The target is a cupin domain-containing protein from Gimesia, possibly just one domain of it.

Target sequence: MAIPHAESGTIIKIDPLKQKLSETKTHTLAKTDKLEIIRLVMKKGKEISPHSSPGPITVQCLEGRVQFSTQGKDLDMVPGNLTFLNGGETHSVKAIEDSSLLLTLQIMKH

Starting minibinder: SPRDFPDPAAAYILNAVVEAVEREGKREGLSKEEKEELGLEKLEDFREDFPPELFRRMQEFIRRYYENQ

Predicted complex (target, then binder):
């Protein structure tokens, strides 16, 4: 694990990385039995192919610009935009610019 | 399952890769060896997105997933 996970009740800084974006890798910010928080760092042109998570997710654009595709539509997400999906809903992501996104995943037990 | 991979960020990417491989593998009738190769090819796009040691473990996950899954 390259970056330590945050402890509960502490501040996680999610400010745009700006110049540091090019040297920052995708990483986990927090992990619990019920919740995961991830910063995705995507260079321009990067794609994450269609997939789903069992539980609900949120996706927030922290910097850059991405096309977030779900339910047969393409969402143009810019900084400050947030969307969410129910569990099992398929989505894909394409970075239109160098971007970072905040993902929050609810972990479902089976 | 990719969701069982210890690092959540890596697990998210591994899940996307495996779902793509299964979708294409079903469409093309790929063998498990062909799926493994395709999975490693797709994962290569993410080499620079993870620390080298973590990426190597992600590759090992793909190999094992198709070897005896």
């Amino acid at each position: 694990m390259a970056i330590p996970h945050a402890e509960s009740g502490t501040i996680i800084k999610i400010d745009p990385l700006k110049q540091k974006l090019s040297e920052t890798k995708t990483h986990t910010l927090a992990k619990t039995d019920k919740l995961e928080i991830i910063r995705l760092v995507m260079k321009k042109g990067k794609e994450i192919s269609p997939h789903s998570s069992p539980g609900p997710i949120t996706v927030q654009c922290l910097e850059g610009r991405v096309q977030f595709s779900t339910q047969g539509k393409d969402l143009d997400m810019v900084p400050g935009n947030l969307t969410f999906l129910n569990g099992g809903e398929t989505h894909s992501v394409k970075a239109i610019e160098d971007s970072s996104l905040l993902l929050t995943l609810q972990i479902m037990k089976h | 399952s990719p969701r069982d991979f210890p690092d959540p960020a890596a697990a998210y990417i591994l899940n996307a890769v495996v779902e793509a491989v299964e979708r294409e593998g079903k469409r093309e009738g790929l063998s498990k060896e062909e799926k493994e190769e395709l999975g490693l090819e797709k994962l290569e796009d993410f080499r620079e997105d993870f620390p080298p040691e973590l990426f190597r473990r992600m590759q090992e996950f793909i190999r094992r997933y198709y070897e005896n899954q």

Every structure and every effect on binding here comes from a computer model, so treat them as plausible guesses, not measurements.

Trial 1 makes the substitution P8L, and the result is a far poorer predicted binder. Early in the binder's first helix, P8 nestles against the target's T28, K31, E36 and I38. Leucine keeps the other contacts but loses I38, and nearby binder P6 gives up its backbone hydrogen bond to target K31. Binder A9 and Y12 pick up some packing, to no avail. Proline is compact and suits the start of a helix, so the longer, more flexible leucine probably disturbs both the fit and the local backbone.

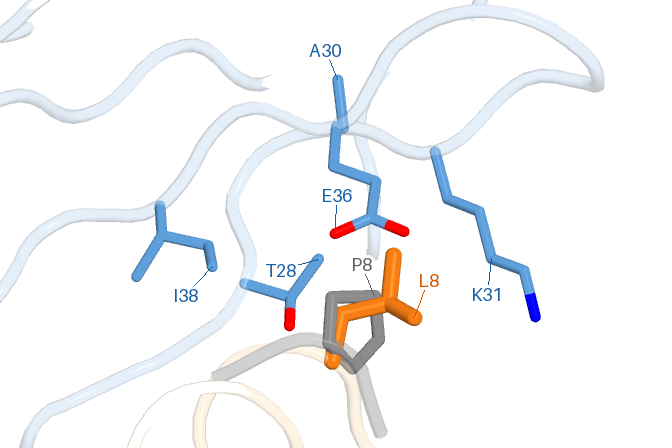
P8L beside target T28, K31, E36 and I38, with the old side chain in gray, the new one in orange and the target's residues in blue. Dashes in these pictures mark polar contacts in a single prediction; the text goes by what most predictions agree on, which may be fewer bonds.

Trial 2 tests F50P, which scores far below the best design so far, still the starting sequence. F50 lies in the loop after the binder's second helix and rests against target T26. With proline there, the model cannot place the binder with confidence, so there are no new contacts to read. Proline removes the aromatic ring and restricts the backbone, which may upset neighboring binder D49 and its backbone hydrogen bond with T26.

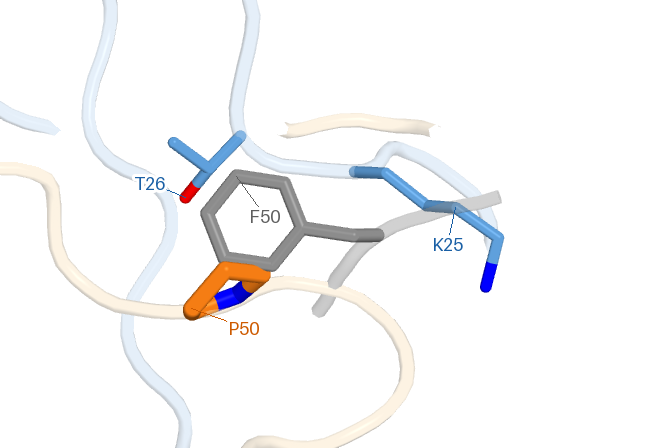
F50P near target K25 and T26, with the variant laid onto the earlier design's pose.

In trial 3, A16N gives a much poorer predicted binder. A16, on the first helix, touches target H51 and makes a backbone hydrogen bond to S49. Asparagine adds to this, hydrogen bonding to both residues and packing against target I48, while binder I13 loses its own contact with I48. More contacts need not mean a better fit. The helix seems to lie close to the target here, and a larger polar group may crowd it.

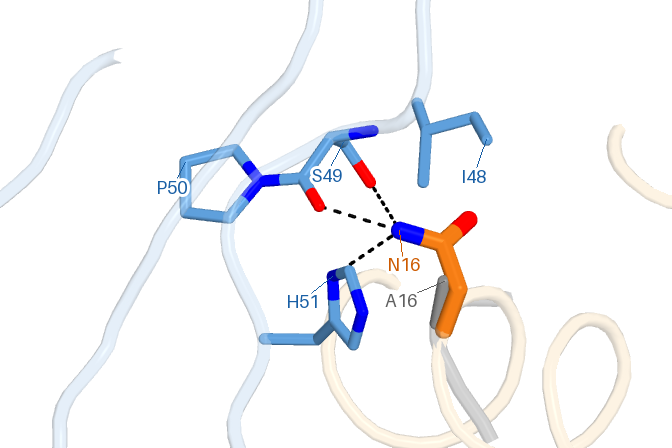
A16N with target I48, S49, P50 and H51.

Trial 4, R3E, scores about level with the best design so far and is not kept. In the binder's opening loop, R3 forms a salt bridge with target E36. Glutamate cannot pair with another acid and lies against target P54 instead. That a charge reversal costs so little suggests that the salt bridge is dispensable, or that the new packing makes up for it.

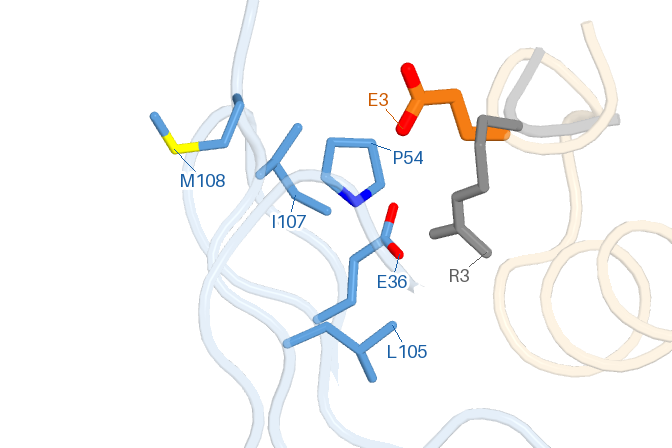
R3E near target E36, P54 and I107.

With F46L, trial 5 yields a poorer predicted binder. From the binder's second helix, F46 presses against target K46 and I48. Leucine makes no lasting contact with the target, and binder A16 loses its backbone hydrogen bond to target S49. Being hydrophobic is apparently not enough: the broad ring probably reaches the isoleucine and the lysine's carbon chain where the shorter leucine cannot.

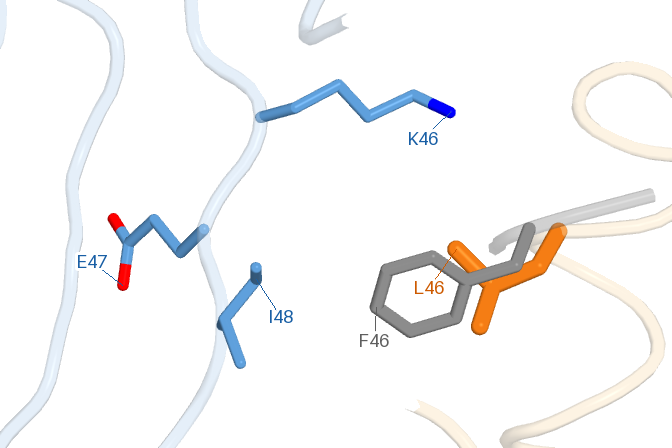
F46L facing target K46, E47 and I48.

Trial 6 introduces D7F and scores below the best design so far. D7, just ahead of the first helix, only grazes target M1 and T28, and phenylalanine merely brushes T28. Elsewhere, binder E19 gains a hydrogen bond to target S52, so the contacts do not explain the drop. Aspartate often caps the start of a helix, and a largely unburied aromatic ring could be a poor replacement.

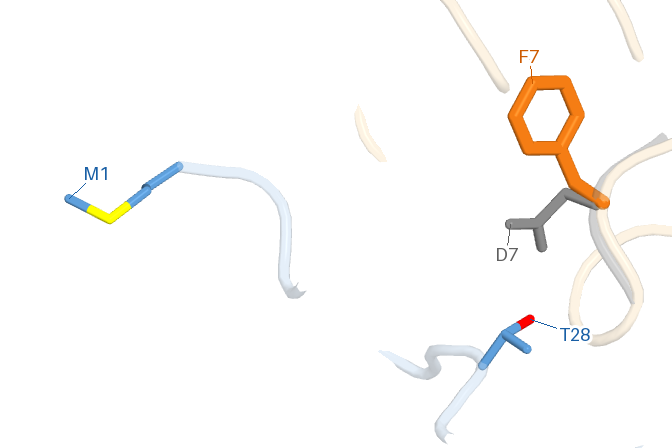
D7F near target M1 and T28.

E19D, in trial 7, is neither a better nor a poorer predicted binder, and it is set aside. Farther along the first helix, E19 lies against target H51 and hydrogen bonds to the backbone of S52. The shorter aspartate does both jobs, so the exact length seems to matter little. Binder A16 again loses its backbone hydrogen bond to target S49, this time with no evident cost.

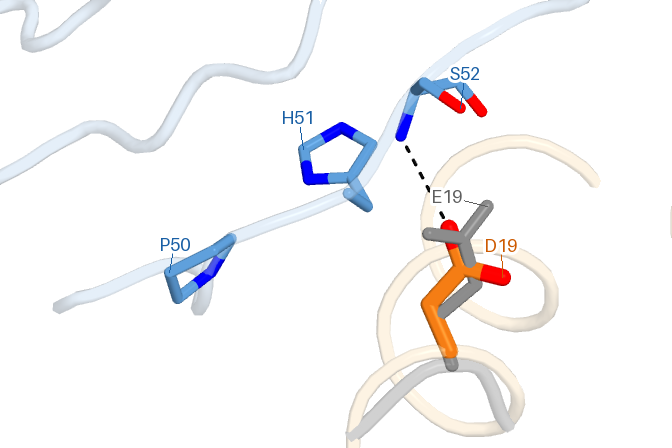
E19D beside target P50, H51 and S52.

Trial 8 tries P8G, a poorer predicted binder than the starting design. Glycine gives up all of proline's packing against target T28, K31, E36 and I38, making just a backbone hydrogen bond to T28. Binder F5 gains a backbone hydrogen bond to target K31, while A16 loses the one to S49. The penalty is smaller than for leucine, perhaps because leaving this spot empty is less disruptive than filling it with the wrong shape.

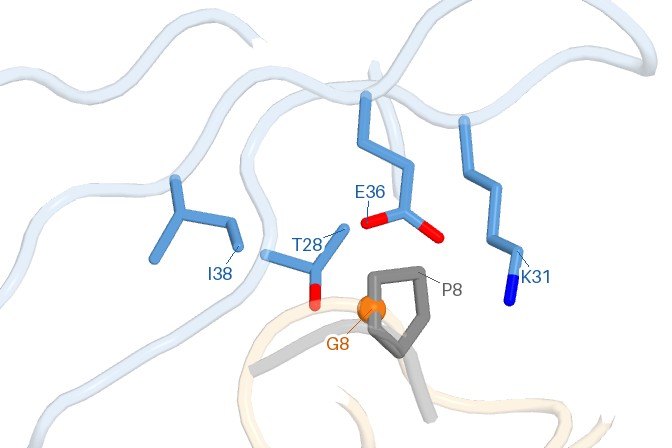
P8G with target T28, K31, E36 and I38.

The substitution in trial 9 is A16L, and it scores far below the best design so far. Alanine sits snugly by target S49 and H51, whereas the leucine variant has no reliable modelled placement. Polar asparagine and hydrophobic leucine both fare badly here, which points to size as the problem. There is probably room for little more than a methyl group.

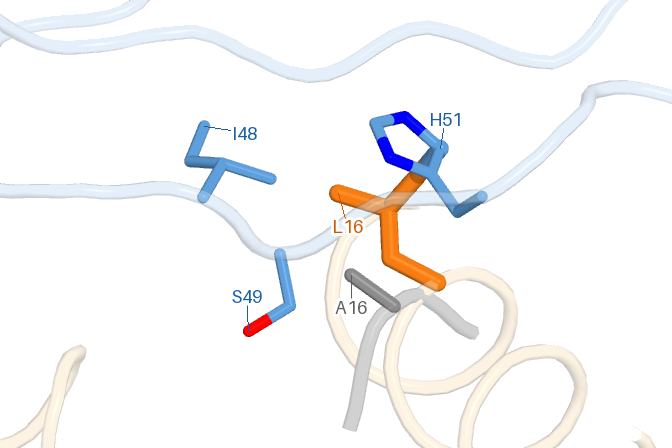
A16L near target I48, S49 and H51.

Trial 10 brings P8I, and the design becomes a much poorer predicted binder. Isoleucine retains the packing on target K31, E36 and I38 but loses T28. Leucine kept T28 and lost I38, so neither covers the whole patch as proline does. Together with the glycine result, this suggests that the site favors proline's particular shape and rigid backbone.

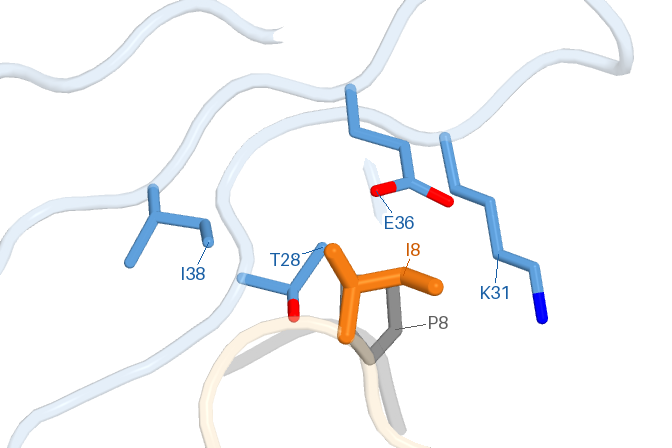
P8I against target T28, K31, E36 and I38.

In trial 11, I13G scores on a par with the best design so far, which stays in place. I13 reaches from the first helix to target I48. Glycine has no steady contact, and binder F46 also slips off I48, though it stays on K46. Hydrophobic cover of I48 therefore looks less important than it first appears. It also hints that the trouble with F46L involved more than losing I48.

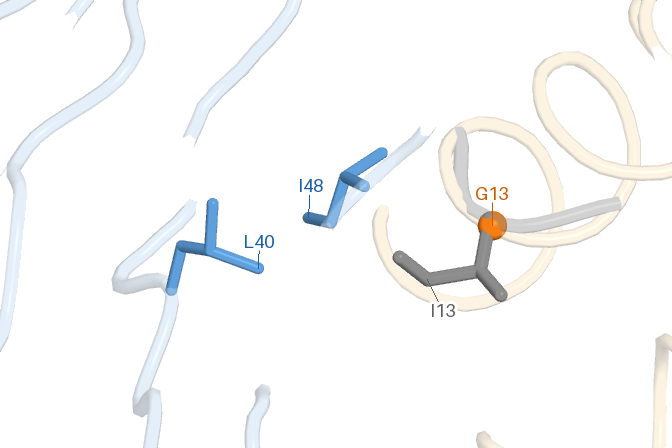
I13G near target L40 and I48.

Trial 12 makes D49S, an equally good predicted binder that is not carried forward. At the end of the binder's second helix, D49 forms a salt bridge with target K46 and a backbone-to-backbone hydrogen bond with T26. Serine drops the salt bridge and keeps the backbone bond. Salt bridges near solvent often contribute little, since water satisfies both charges well, and that may be the case here.

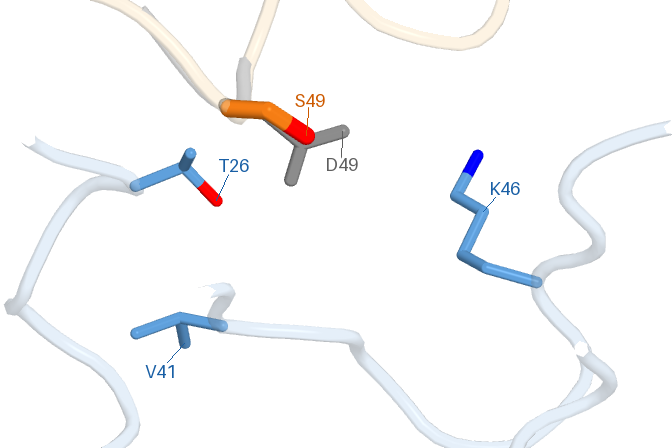
D49S with target T26, V41 and K46.

Y12E, the substitution in trial 13, scores far below the best design so far. Y12 extends from the first helix to pack against target L40, H51 and L103, and it hydrogen bonds to H51 and H91. Glutamate keeps a hydrogen bond to H51 and the contact with L103, but loses H91 and the packing on L40 and H51. A new hydrogen bond from binder R3 to target S53 does not compensate. This pocket mixes leucines with histidines, so it likely suits a ring with a polar tip much better than a charge that is costly to bury.

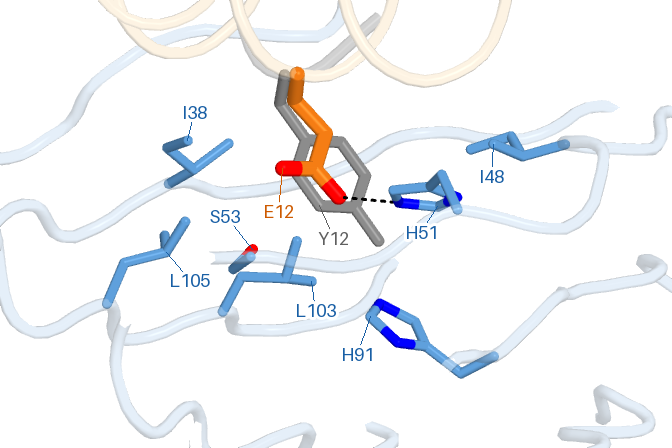
Y12E among target I38, H51, H91, L103 and L105.

Trial 14 tests P51E, which is a better predicted binder and becomes the best design so far. In the loop after the binder's second helix, P51 packs only against target K25. Glutamate keeps that contact and also reaches target M1, packing against it and hydrogen bonding to its backbone. The added reach plausibly helps, as may a negative charge near the lysine and the target's amino terminus. Binder A9 also gains packing on target T26, but it does so in several poorer variants too.

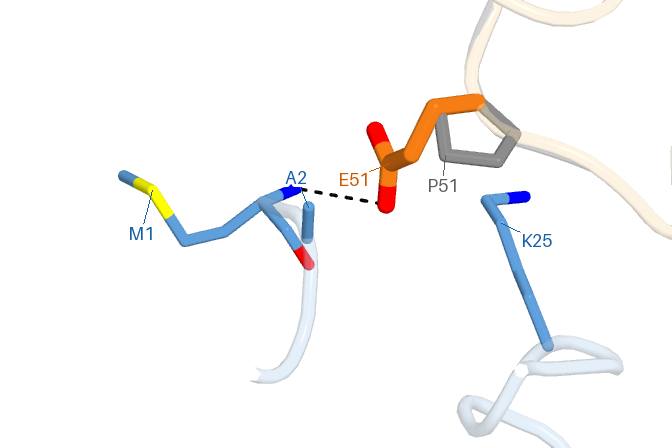
P51E beside target M1, A2 and K25.

Trial 15 adds A10G on top of P51E and scores above the best design so far, so both substitutions are carried forward. Position 10 is in the binder's first helix, and neither alanine nor glycine has a steady contact with the target. The contacts offer no explanation. Glycine usually destabilizes a helix, so any benefit may come from a subtle change in how this one settles.

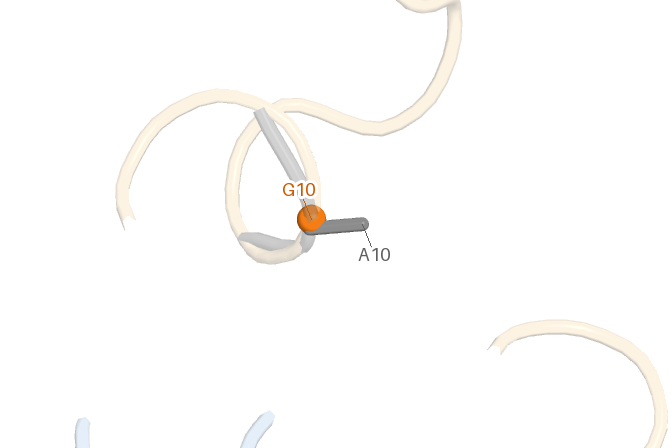
A10G, with no target residue close enough to be drawn.

In trial 16, E19Q scores much the same as the design carrying P51E and A10G, and it is not adopted. Glutamine preserves the packing on target H51 and the hydrogen bond to the backbone of S52, although binder R23 stops packing against target P50. With aspartate also tolerated, position 19 seems content with a polar side chain, charged or not.

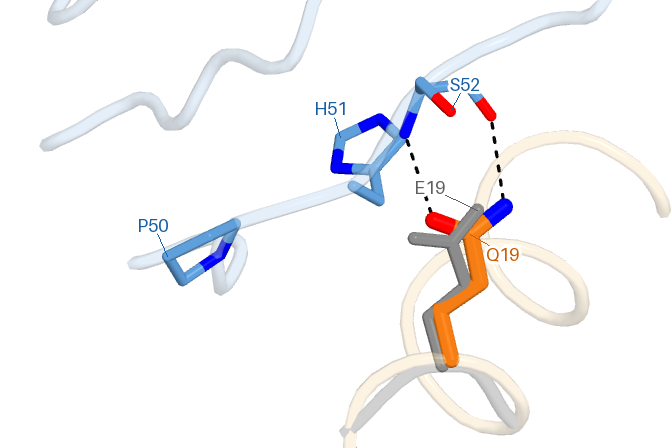
E19Q with target P50, H51 and S52.

Trial 17 makes E51Q, a poorer predicted binder than the best design so far. Glutamine reproduces glutamate's packing on target M1 and K25 and its hydrogen bond to the M1 backbone. Since the two side chains have nearly the same shape, the result suggests that the negative charge matters. Binder R3 also loses its salt bridge with target E36, though losing that bridge in R3E made little difference.

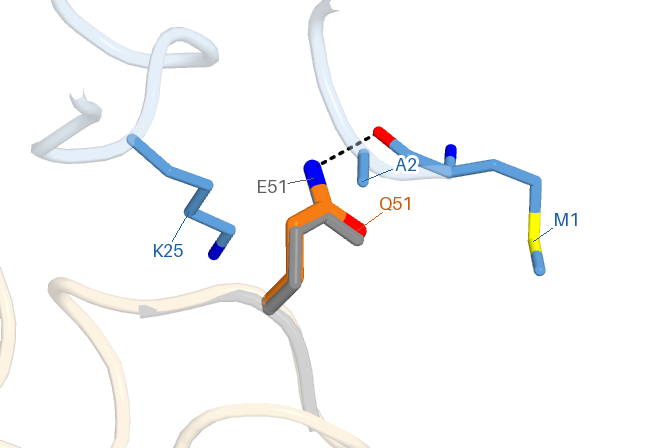
E51Q beside target M1, A2 and K25.

I13Q, in trial 18, scores about even with the best design so far and is not kept. Where isoleucine packs against target I48, glutamine hardly reaches it. Binder F46 loses I48 as well, and binder A9 loses target I38. As with glycine, the design tolerates this, so position 13 appears to need no hydrophobic side chain.

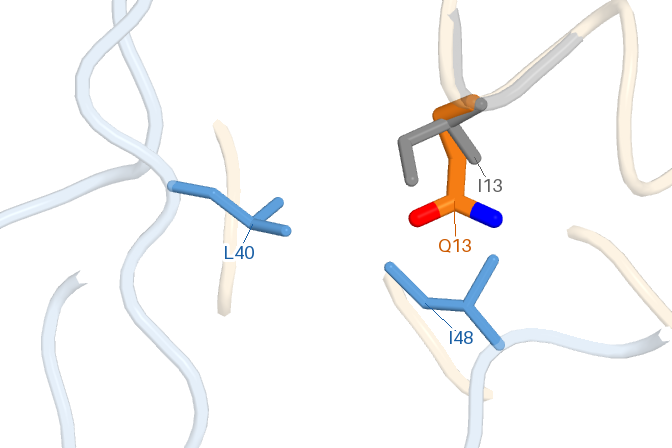
I13Q near target L40 and I48.

The best design overall carries A10G and P51E. It is a better predicted binder than the starting design, and its interface is modelled with confidence.

Final sequence: SPRDFPDPAGAYILNAVVEAVEREGKREGLSKEEKEELGLEKLEDFREDFEPELFRRMQEFIRRYYENQ

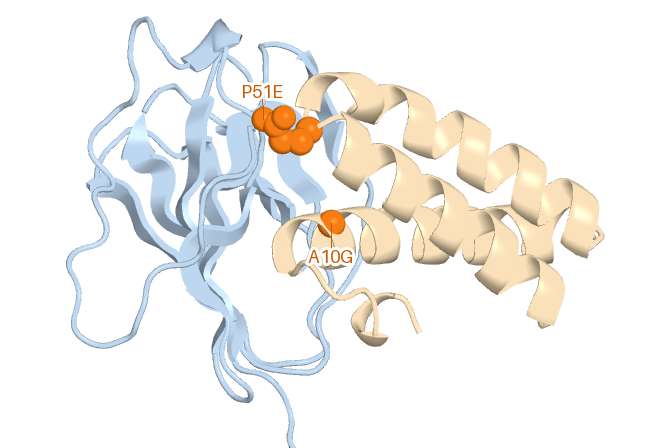
The final complex, with the target in pale blue, the binder in pale orange and the side chains that differ from the start as orange spheres.

The predictions favor a binder whose first helix fits this target closely at positions 8, 12 and 16. Position 8 does best with proline, against target T28, K31, E36 and I38. Position 12 favors tyrosine over glutamate, with a ring to pack on target H51 and L103 and a hydroxyl for H51 and H91. Position 16 should stay as small as alanine beside target S49 and H51.

Beyond that helix, the predictions favor phenylalanine at binder position 46, against target K46 and I48, and at position 50, against T26, though proline is the only alternative tried there. Position 51 does best with a negatively charged glutamate near target M1 and K25. Glycine is preferred to alanine at position 10, for reasons the contacts do not reveal.

There is more freedom at binder positions 13 and 19, and the salt bridges from R3 and D49 each appear expendable. The changes to avoid, according to the predictions, are enlarging A16, replacing P8, putting an acid in place of Y12, shrinking F46 to leucine, placing proline at 50, neutralizing E51 and swapping D7 for an aromatic ring that has little to pack against.